# A helical minibinder against bacterial ribonuclease HI

The binder covered a largely polar surface of bacterial ribonuclease HI, the enzyme that cleaves the RNA strand of RNA–DNA hybrids. The site ran from a patch of glycine and asparagines, across a helix presenting glutamate, leucine and arginine, to a loop bearing tyrosine and lysine, with a histidine and another arginine alongside.

Target sequence: MKTEKPVREAVVFSDGASSGNPGPAGIGVVVIIGDKKIVLSEPIGNATNNVAEYSALIRGLETALKQRADAVNIRLDSELIVRQLNGVYRVKNEGLVPLYRKVCALLENFRSYNITHIPRTENSEADSLAKKAVQRVNR

Starting binder, 68 residues: SEFEDAAQDFYEYVSEYSPKERRSPAFKRAASRLFRRAERIAQREGSREDREFFREKVGDEFERVMRQ

Most contacts came from binder helices 1 and 4. Each step made one or more substitutions in the parent, meaning the best design up to that point. All structures and binding changes came from a computational model's assessment of each interface, and none was measured.

## Around target Glu79, Asn50 and Tyr89

Step 1 tried K57N, and predicted affinity fell far below the parent's. Binder Lys57, on helix 4, had formed a salt bridge with target Glu79 and a hydrogen bond to target His117. Asparagine is shorter and uncharged, so it could not supply that ion pair, a likely reason why the variant had no reliable bound arrangement.

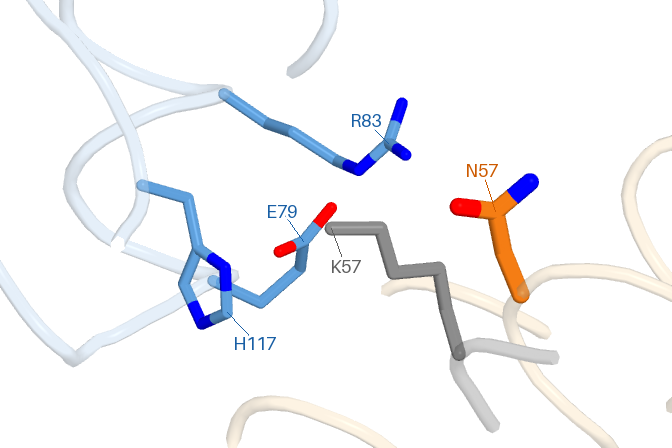
K57N beside target Glu79, Arg83 and His117, with the old side chain in gray, the new one in orange and target residues in blue. Dashes in these pictures mark polar contacts in a single prediction; the text follows the consensus of the predictions, so the two can differ.

In step 2, the E16R variant underperformed the parent in modelled binding. Binder Glu16, on helix 1, had rested against target Asn50 and hydrogen-bonded to it. Arginine replaced a hydrogen-bond acceptor with a longer, positive donor that may have fitted poorly there, although the complex was too uncertain to confirm this.

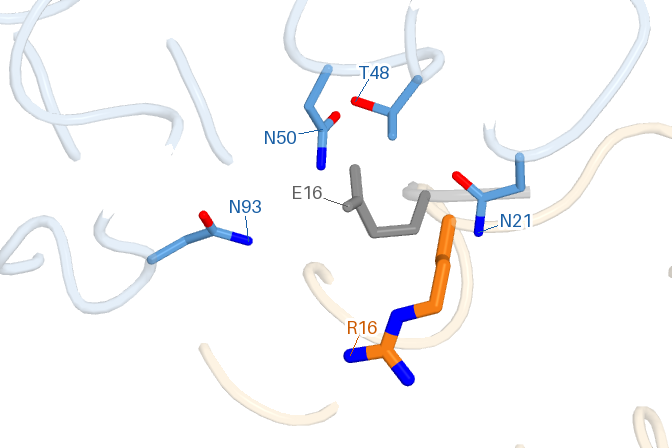
E16R with target Asn21, Thr48, Asn50 and Asn93.

Step 3 introduced Q8H, and the computed verdict was destabilizing for binding. Binder Gln8, on helix 1, had lain against target Tyr89 and Lys92 while hydrogen-bonding to the backbone of target Arg90. The variant could not be placed with confidence. Histidine can form hydrogen bonds too, but its rigid ring may not have matched the reach of a flexible amide.

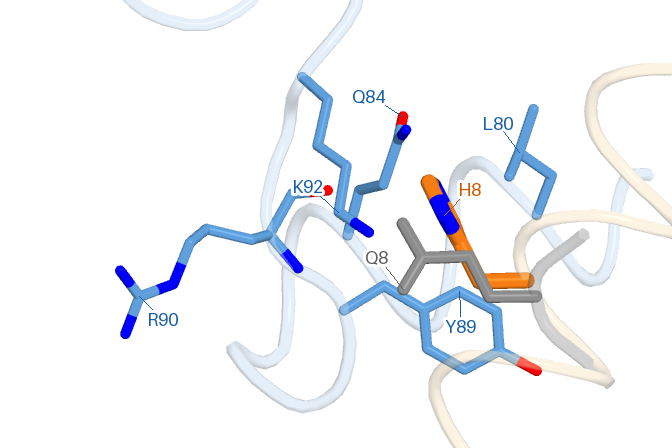
Q8H near target Tyr89, Arg90 and Lys92.

The F53L mutant of step 4 was expected to bind less avidly than the parent. On helix 4, the ring of binder Phe53 had pressed against target Glu79 and Arg83. Leucine kept the hydrophobic character but probably offered those side chains less surface to lie on. No dependable pose emerged.

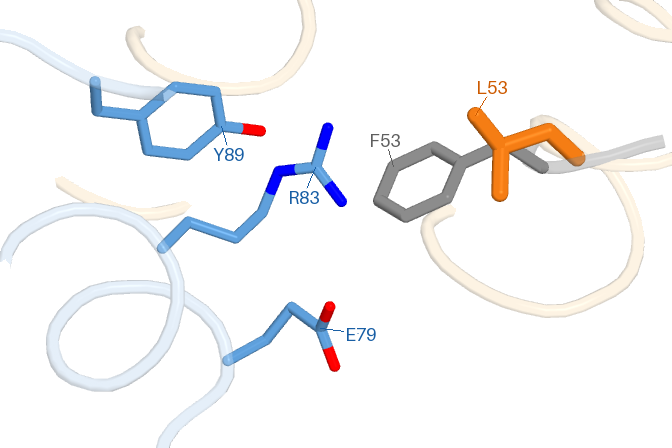
F53L, laid onto the parent's pose, with target Glu79, Arg83 and Tyr89.

Step 5 tried Q8W, which lowered predicted affinity sharply and left the binder's position unresolved. Tryptophan might seem a good partner for target Tyr89, but its bulk plausibly prevented the close approach that had let binder Gln8 bond to the target backbone.

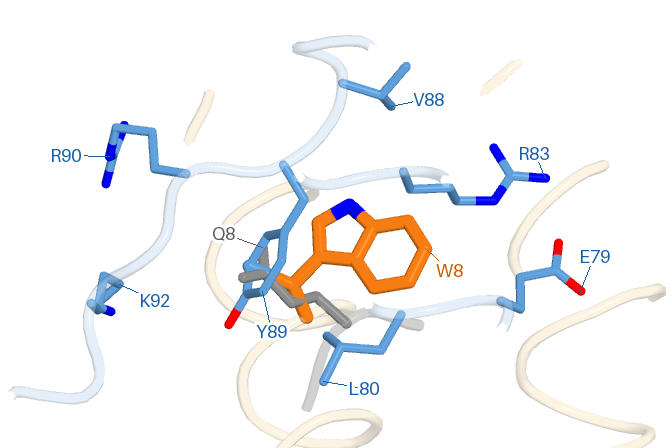
Q8W among target residues including Leu80, Tyr89, Arg90 and Lys92.

In step 6, the K57R variant outperformed the parent in predicted binding, and the substitution was carried forward. Binder Arg57 kept the salt bridge with target Glu79, though not lysine's hydrogen bond to target His117. Together with K57N, this suggested that a long, positive side chain mattered most here, and arginine's broad guanidinium group may have paired better with the carboxylate.

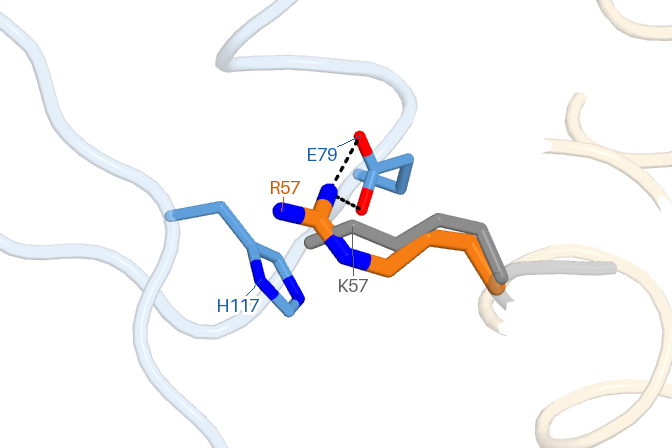
K57R with target Glu79 and His117.

Step 7 introduced E4V, which was computed to stabilize binding and was kept. Near the start of helix 1, binder Glu4 had touched target Val88, whereas Val4 settled against target Tyr89. A small hydrophobic side chain probably suited this nonpolar stretch of the loop better than a carboxylate, which is costly to shield from water.

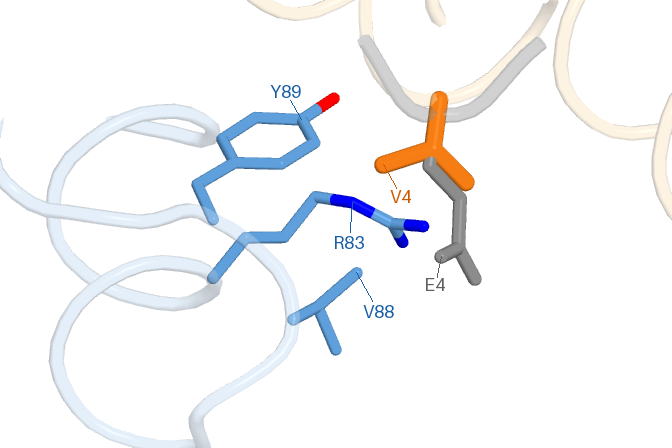
E4V with target Arg83, Val88 and Tyr89.

Step 8 combined Q8E, S15A, F53L and E61M, and the mutant was expected to bind far less avidly than the parent. Besides altering binder Gln8 and Phe53, it removed the hydroxyl of Ser15, a residue that hydrogen-bonded to target Asn50, and the charge of Glu61, which paired with target Arg120. The model found no convincing complex. F53L had already been unfavorable alone, but the loss could not be apportioned among the four.

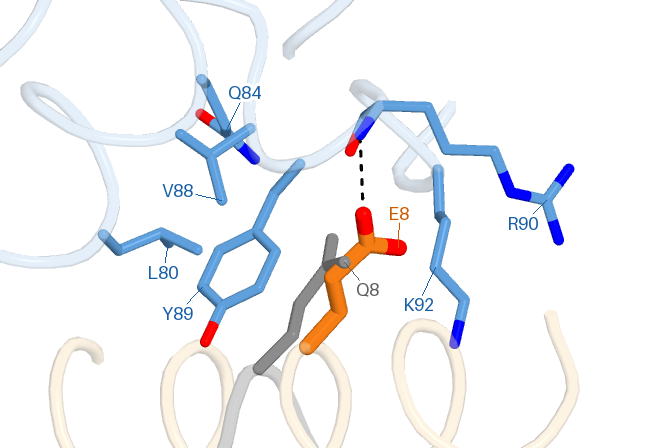
The Q8E substitution of step 8, with target Val88, Tyr89, Arg90 and Lys92.

Step 9 took Q8E alone, and predicted affinity was lowered. Binder Glu8 retained the contact with target Tyr89 and the bond to the Arg90 backbone, but no longer lay against target Lys92, despite their opposite charges. Farther along, binder Ser15 and Glu16 each lost a contact with target Asn50, while new packing appeared at target Leu80, Thr48 and Asn21. The loop appeared to prefer glutamine's neutral amide even to an acid of similar shape.

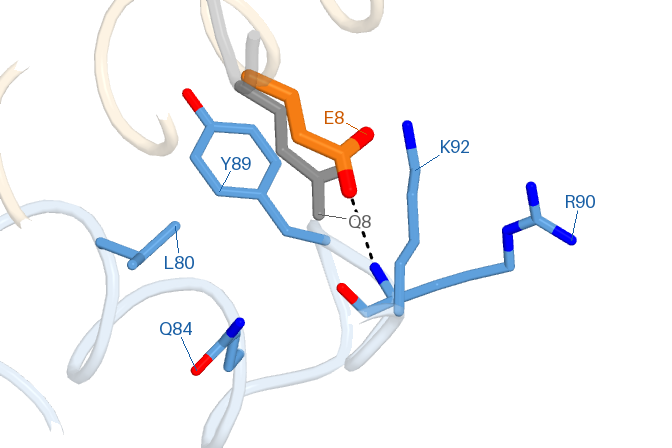
Q8E with target Leu80, Gln84, Tyr89, Arg90 and Lys92.

In step 10, the F53N variant fell far short of the parent in modelled binding. Where binder Phe53 had covered target Glu79 and Arg83, Asn53 only grazed Arg83. Binder Arg57 also lost the packing against target His117 that it showed in the parent, although Glu16 gained a backbone hydrogen bond to target Asn21. With F53L, this pointed to a need for a large, flat side chain, perhaps also as a support for Arg57 one turn away.

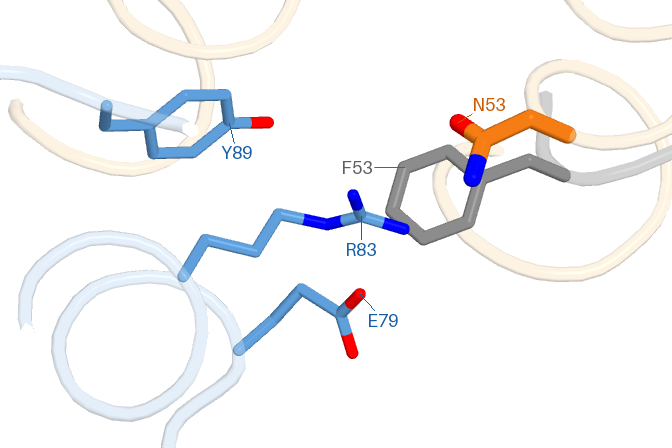
F53N with target Glu79, Arg83 and Tyr89.

## The asparagine patch and target Arg120

Step 11 introduced E16N, and the computed verdict was destabilizing. Binder Asn16 still touched and hydrogen-bonded to target Asn50 and added a bond to its backbone, while binder Tyr17 gained contact with target Asn21. The contacts therefore did not explain the decline.

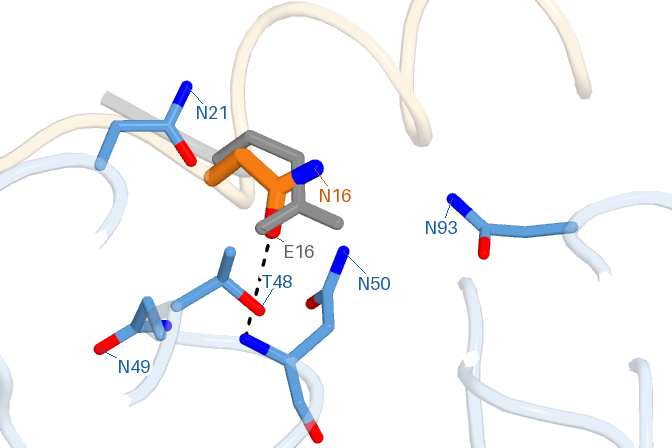
E16N with target Asn21, Thr48, Asn49 and Asn50.

The step 12 mutant, carrying E12D, S15N, E16M and E61K, was expected to bind much less avidly than the parent. Binder Glu12 had contacted target Leu80 and paired with Lys92, binder Ser15 and Glu16 had bonded to the target's Asn49–Asn50 pair, and binder Glu61 had bridged to target Arg120. No trustworthy pose remained. Shortening one acid, removing another and setting lysine opposite an arginine could each have contributed.

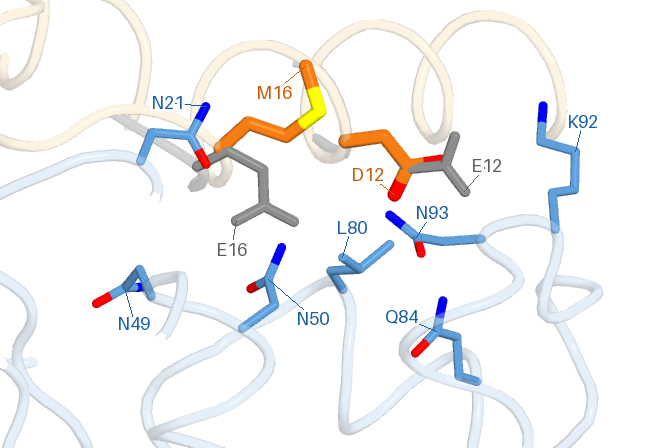
E16M and E12D, laid onto the parent's pose, with target Asn49, Asn50, Leu80 and Lys92.

Step 13 tried R64Y, which raised predicted affinity and gave the new parent. On helix 4, binder Arg64 had lain against target Arg120, bringing two positive charges together. Tyr64 kept the packing without the repulsion, and an aromatic face is generally a good partner for a guanidinium group. Contacts also shifted elsewhere, with more packing at target Thr48 and Asn21 and less engagement of Asn50.

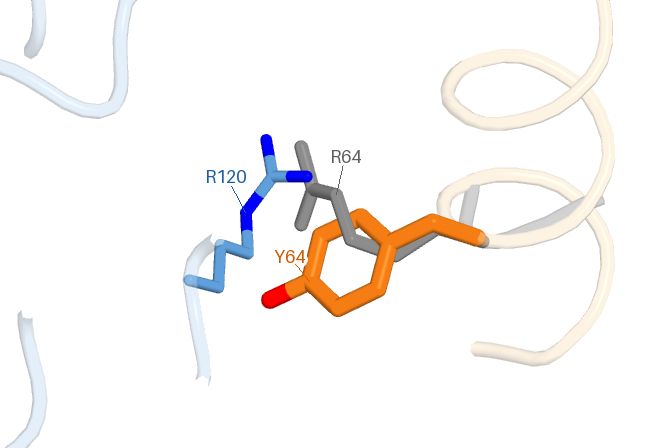
R64Y with target Arg120.

Step 14 introduced E61L, which was computed to be strongly destabilizing for binding. The salt bridge from binder Glu61, on helix 4, to target Arg120 disappeared, and Leu61 hardly reached that residue. Binder Asp60 picked up a salt bridge with Arg120 instead, but this was apparently no substitute, suggesting that the placement of the acid mattered.

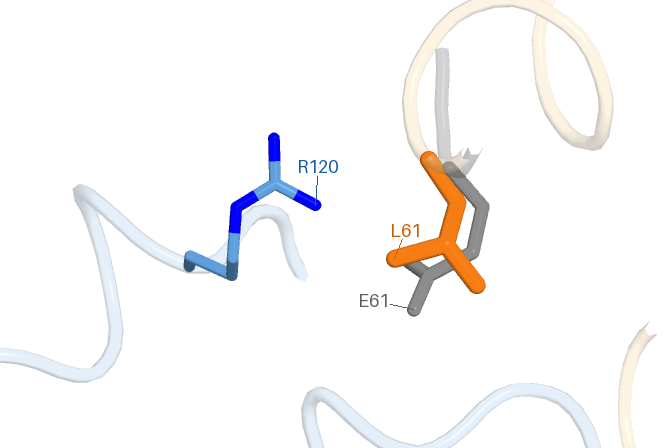
E61L with target Arg120.

## The helix 1 face and the ends of the interface

Step 15 combined Q8H, Y11F, E16D and A42T, and the mutant was expected to bind less avidly than the parent. Binder His8 touched target Tyr89 but lost both the Lys92 contact and the bond to the Arg90 backbone. Binder Phe11 preserved tyrosine's packing, Asp16 hydrogen-bonded to target Thr48 and Asn50, and position 42, on helix 3, had no steady target contact. Binder Glu12 also came off target Leu80. Q8H was a reasonable suspect given step 3, but this variant did not isolate it.

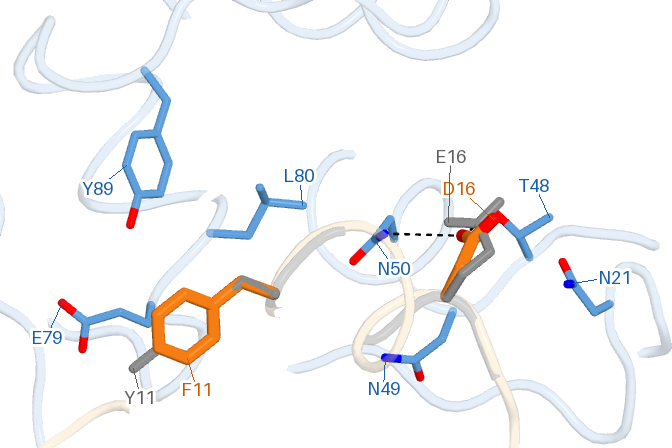
E16D and Y11F with target Thr48, Asn50, Glu79, Leu80 and Tyr89.

Step 16 tried Y11K, and predicted affinity dropped steeply. Binder Tyr11, on helix 1, had nestled against target Glu79, Leu80 and Tyr89. Lysine could in principle pair with Glu79, yet the binder could no longer be positioned reliably. A flexible, charged chain was probably a poor replacement for a ring beside leucine and tyrosine.

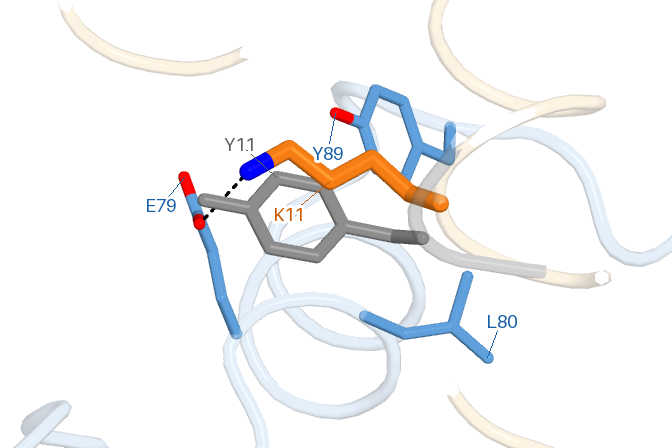
Y11K with target Glu79, Leu80 and Tyr89.

In step 17, the Y64E variant underperformed the parent in modelled binding. Binder Glu64 stayed against target Arg120 and even formed a salt bridge with it. However, packing was lost at target Thr48, Asn21 and Ser19, while binder Ser15 regained its bond to target Asn50. With binder Glu61 already pairing with Arg120, a second acid may have offered less than an aromatic ring.

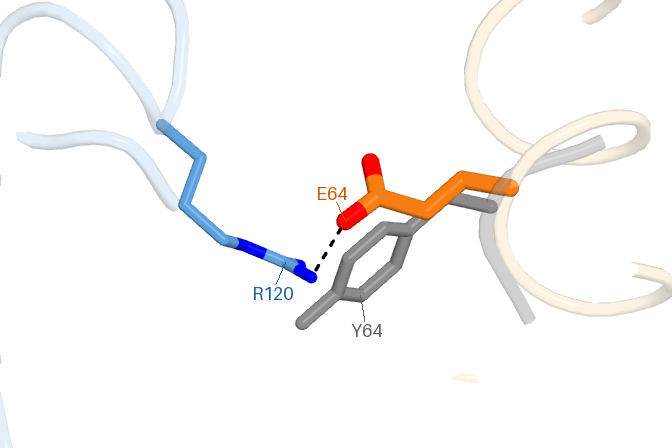
Y64E with target Arg120.

Step 18 introduced A7T, Y11F, Y17A and A30R. The computed verdict was stabilizing, and all four were kept. On helix 1, binder Ala7 had only brushed target Tyr89, whereas Thr7, with its added hydroxyl, hydrogen-bonded to it. Binder Phe11 maintained the packing on target Glu79, Leu80 and Tyr89. In the following binder loop, Ala17 gave up tyrosine's contact with target Asn21, and position 30, on helix 3, had no lasting target contact before or after.

Nearby, binder Ser15 gained a hydrogen bond to target Asn50, the Glu16 backbone bonded to target Asn21, and Ser18 moved from target Ser19 to Gly20. Binder Glu16 and Glu21 lost their packing on target Thr48 and Gly20, respectively. The new hydrogen bonds may have helped, but no single substitution could be credited.

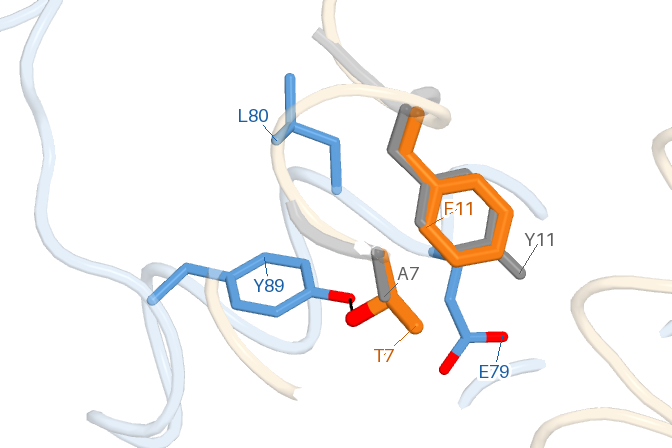
Y11F and A7T with target Glu79, Leu80 and Tyr89.

The E16T mutant of step 19 was expected to bind about as well as the parent, which was retained. Binder Thr16 kept a hydrogen bond to target Asn50 but lost the packing there and the backbone bond to target Asn21, while binder Pro19 gained contact with target Ser19. At least in this background, position 16 did not appear to need a negative charge.

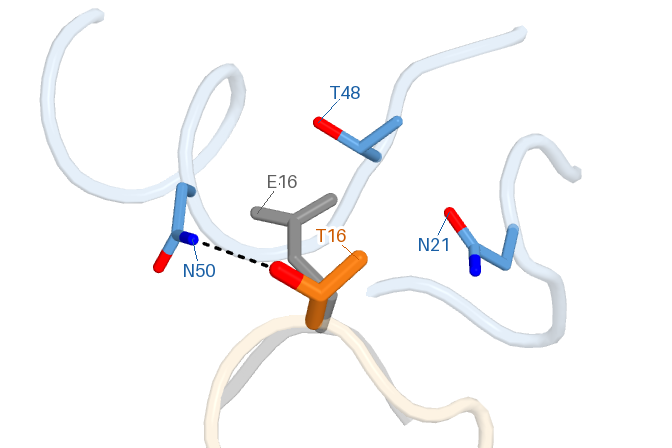
E16T with target Asn21, Thr48 and Asn50.

## The whole interface

The best design was that of step 18, which carried E4V, A7T, Y11F, Y17A, A30R, K57R and R64Y. Its predicted binding was far better than the starting binder's, and its interface was modelled with confidence.

Final binder: SEFVDATQDFFEYVSEASPKERRSPAFKRRASRLFRRAERIAQREGSREDREFFRERVGDEFEYVMRQ

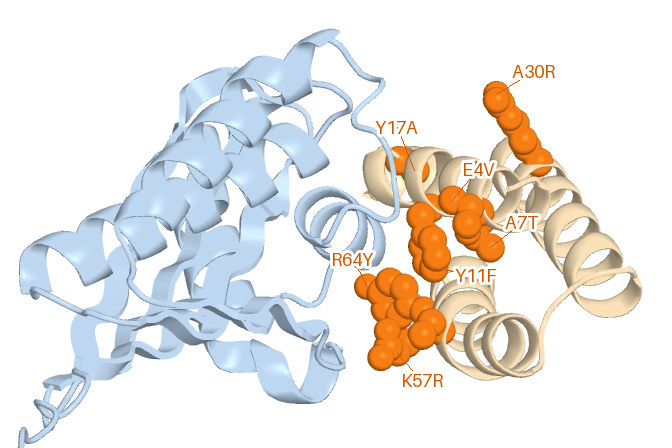
The final complex, with the target in pale blue, the binder in pale orange and side chains that differ from the start as orange spheres.

On binder helix 1, the predictions favored an aromatic ring at position 11 against target Glu79, Leu80 and Tyr89, and glutamine at position 8 to reach the target Arg90 backbone. A small hydrophobic residue suited position 4. Threonine at position 7 bonded to target Tyr89, though it was tested only with other substitutions. At position 16, glutamate or threonine served as a partner for target Asn50, whereas arginine and asparagine fared worse than glutamate.

On binder helix 4, they favored phenylalanine at position 53 over target Glu79 and Arg83, arginine at 57 to pair with Glu79, and glutamate at 61 with tyrosine at 64 to engage target Arg120.

The predictions argued against replacing the rings at binder positions 11 and 53 with nonaromatic side chains, putting a ring or an acid at 8, removing the charges at 57 and 61, and leaving a positive charge at 64. An added hydrogen bond or salt bridge did not by itself ensure better predicted binding, as E16N and Y64E showed.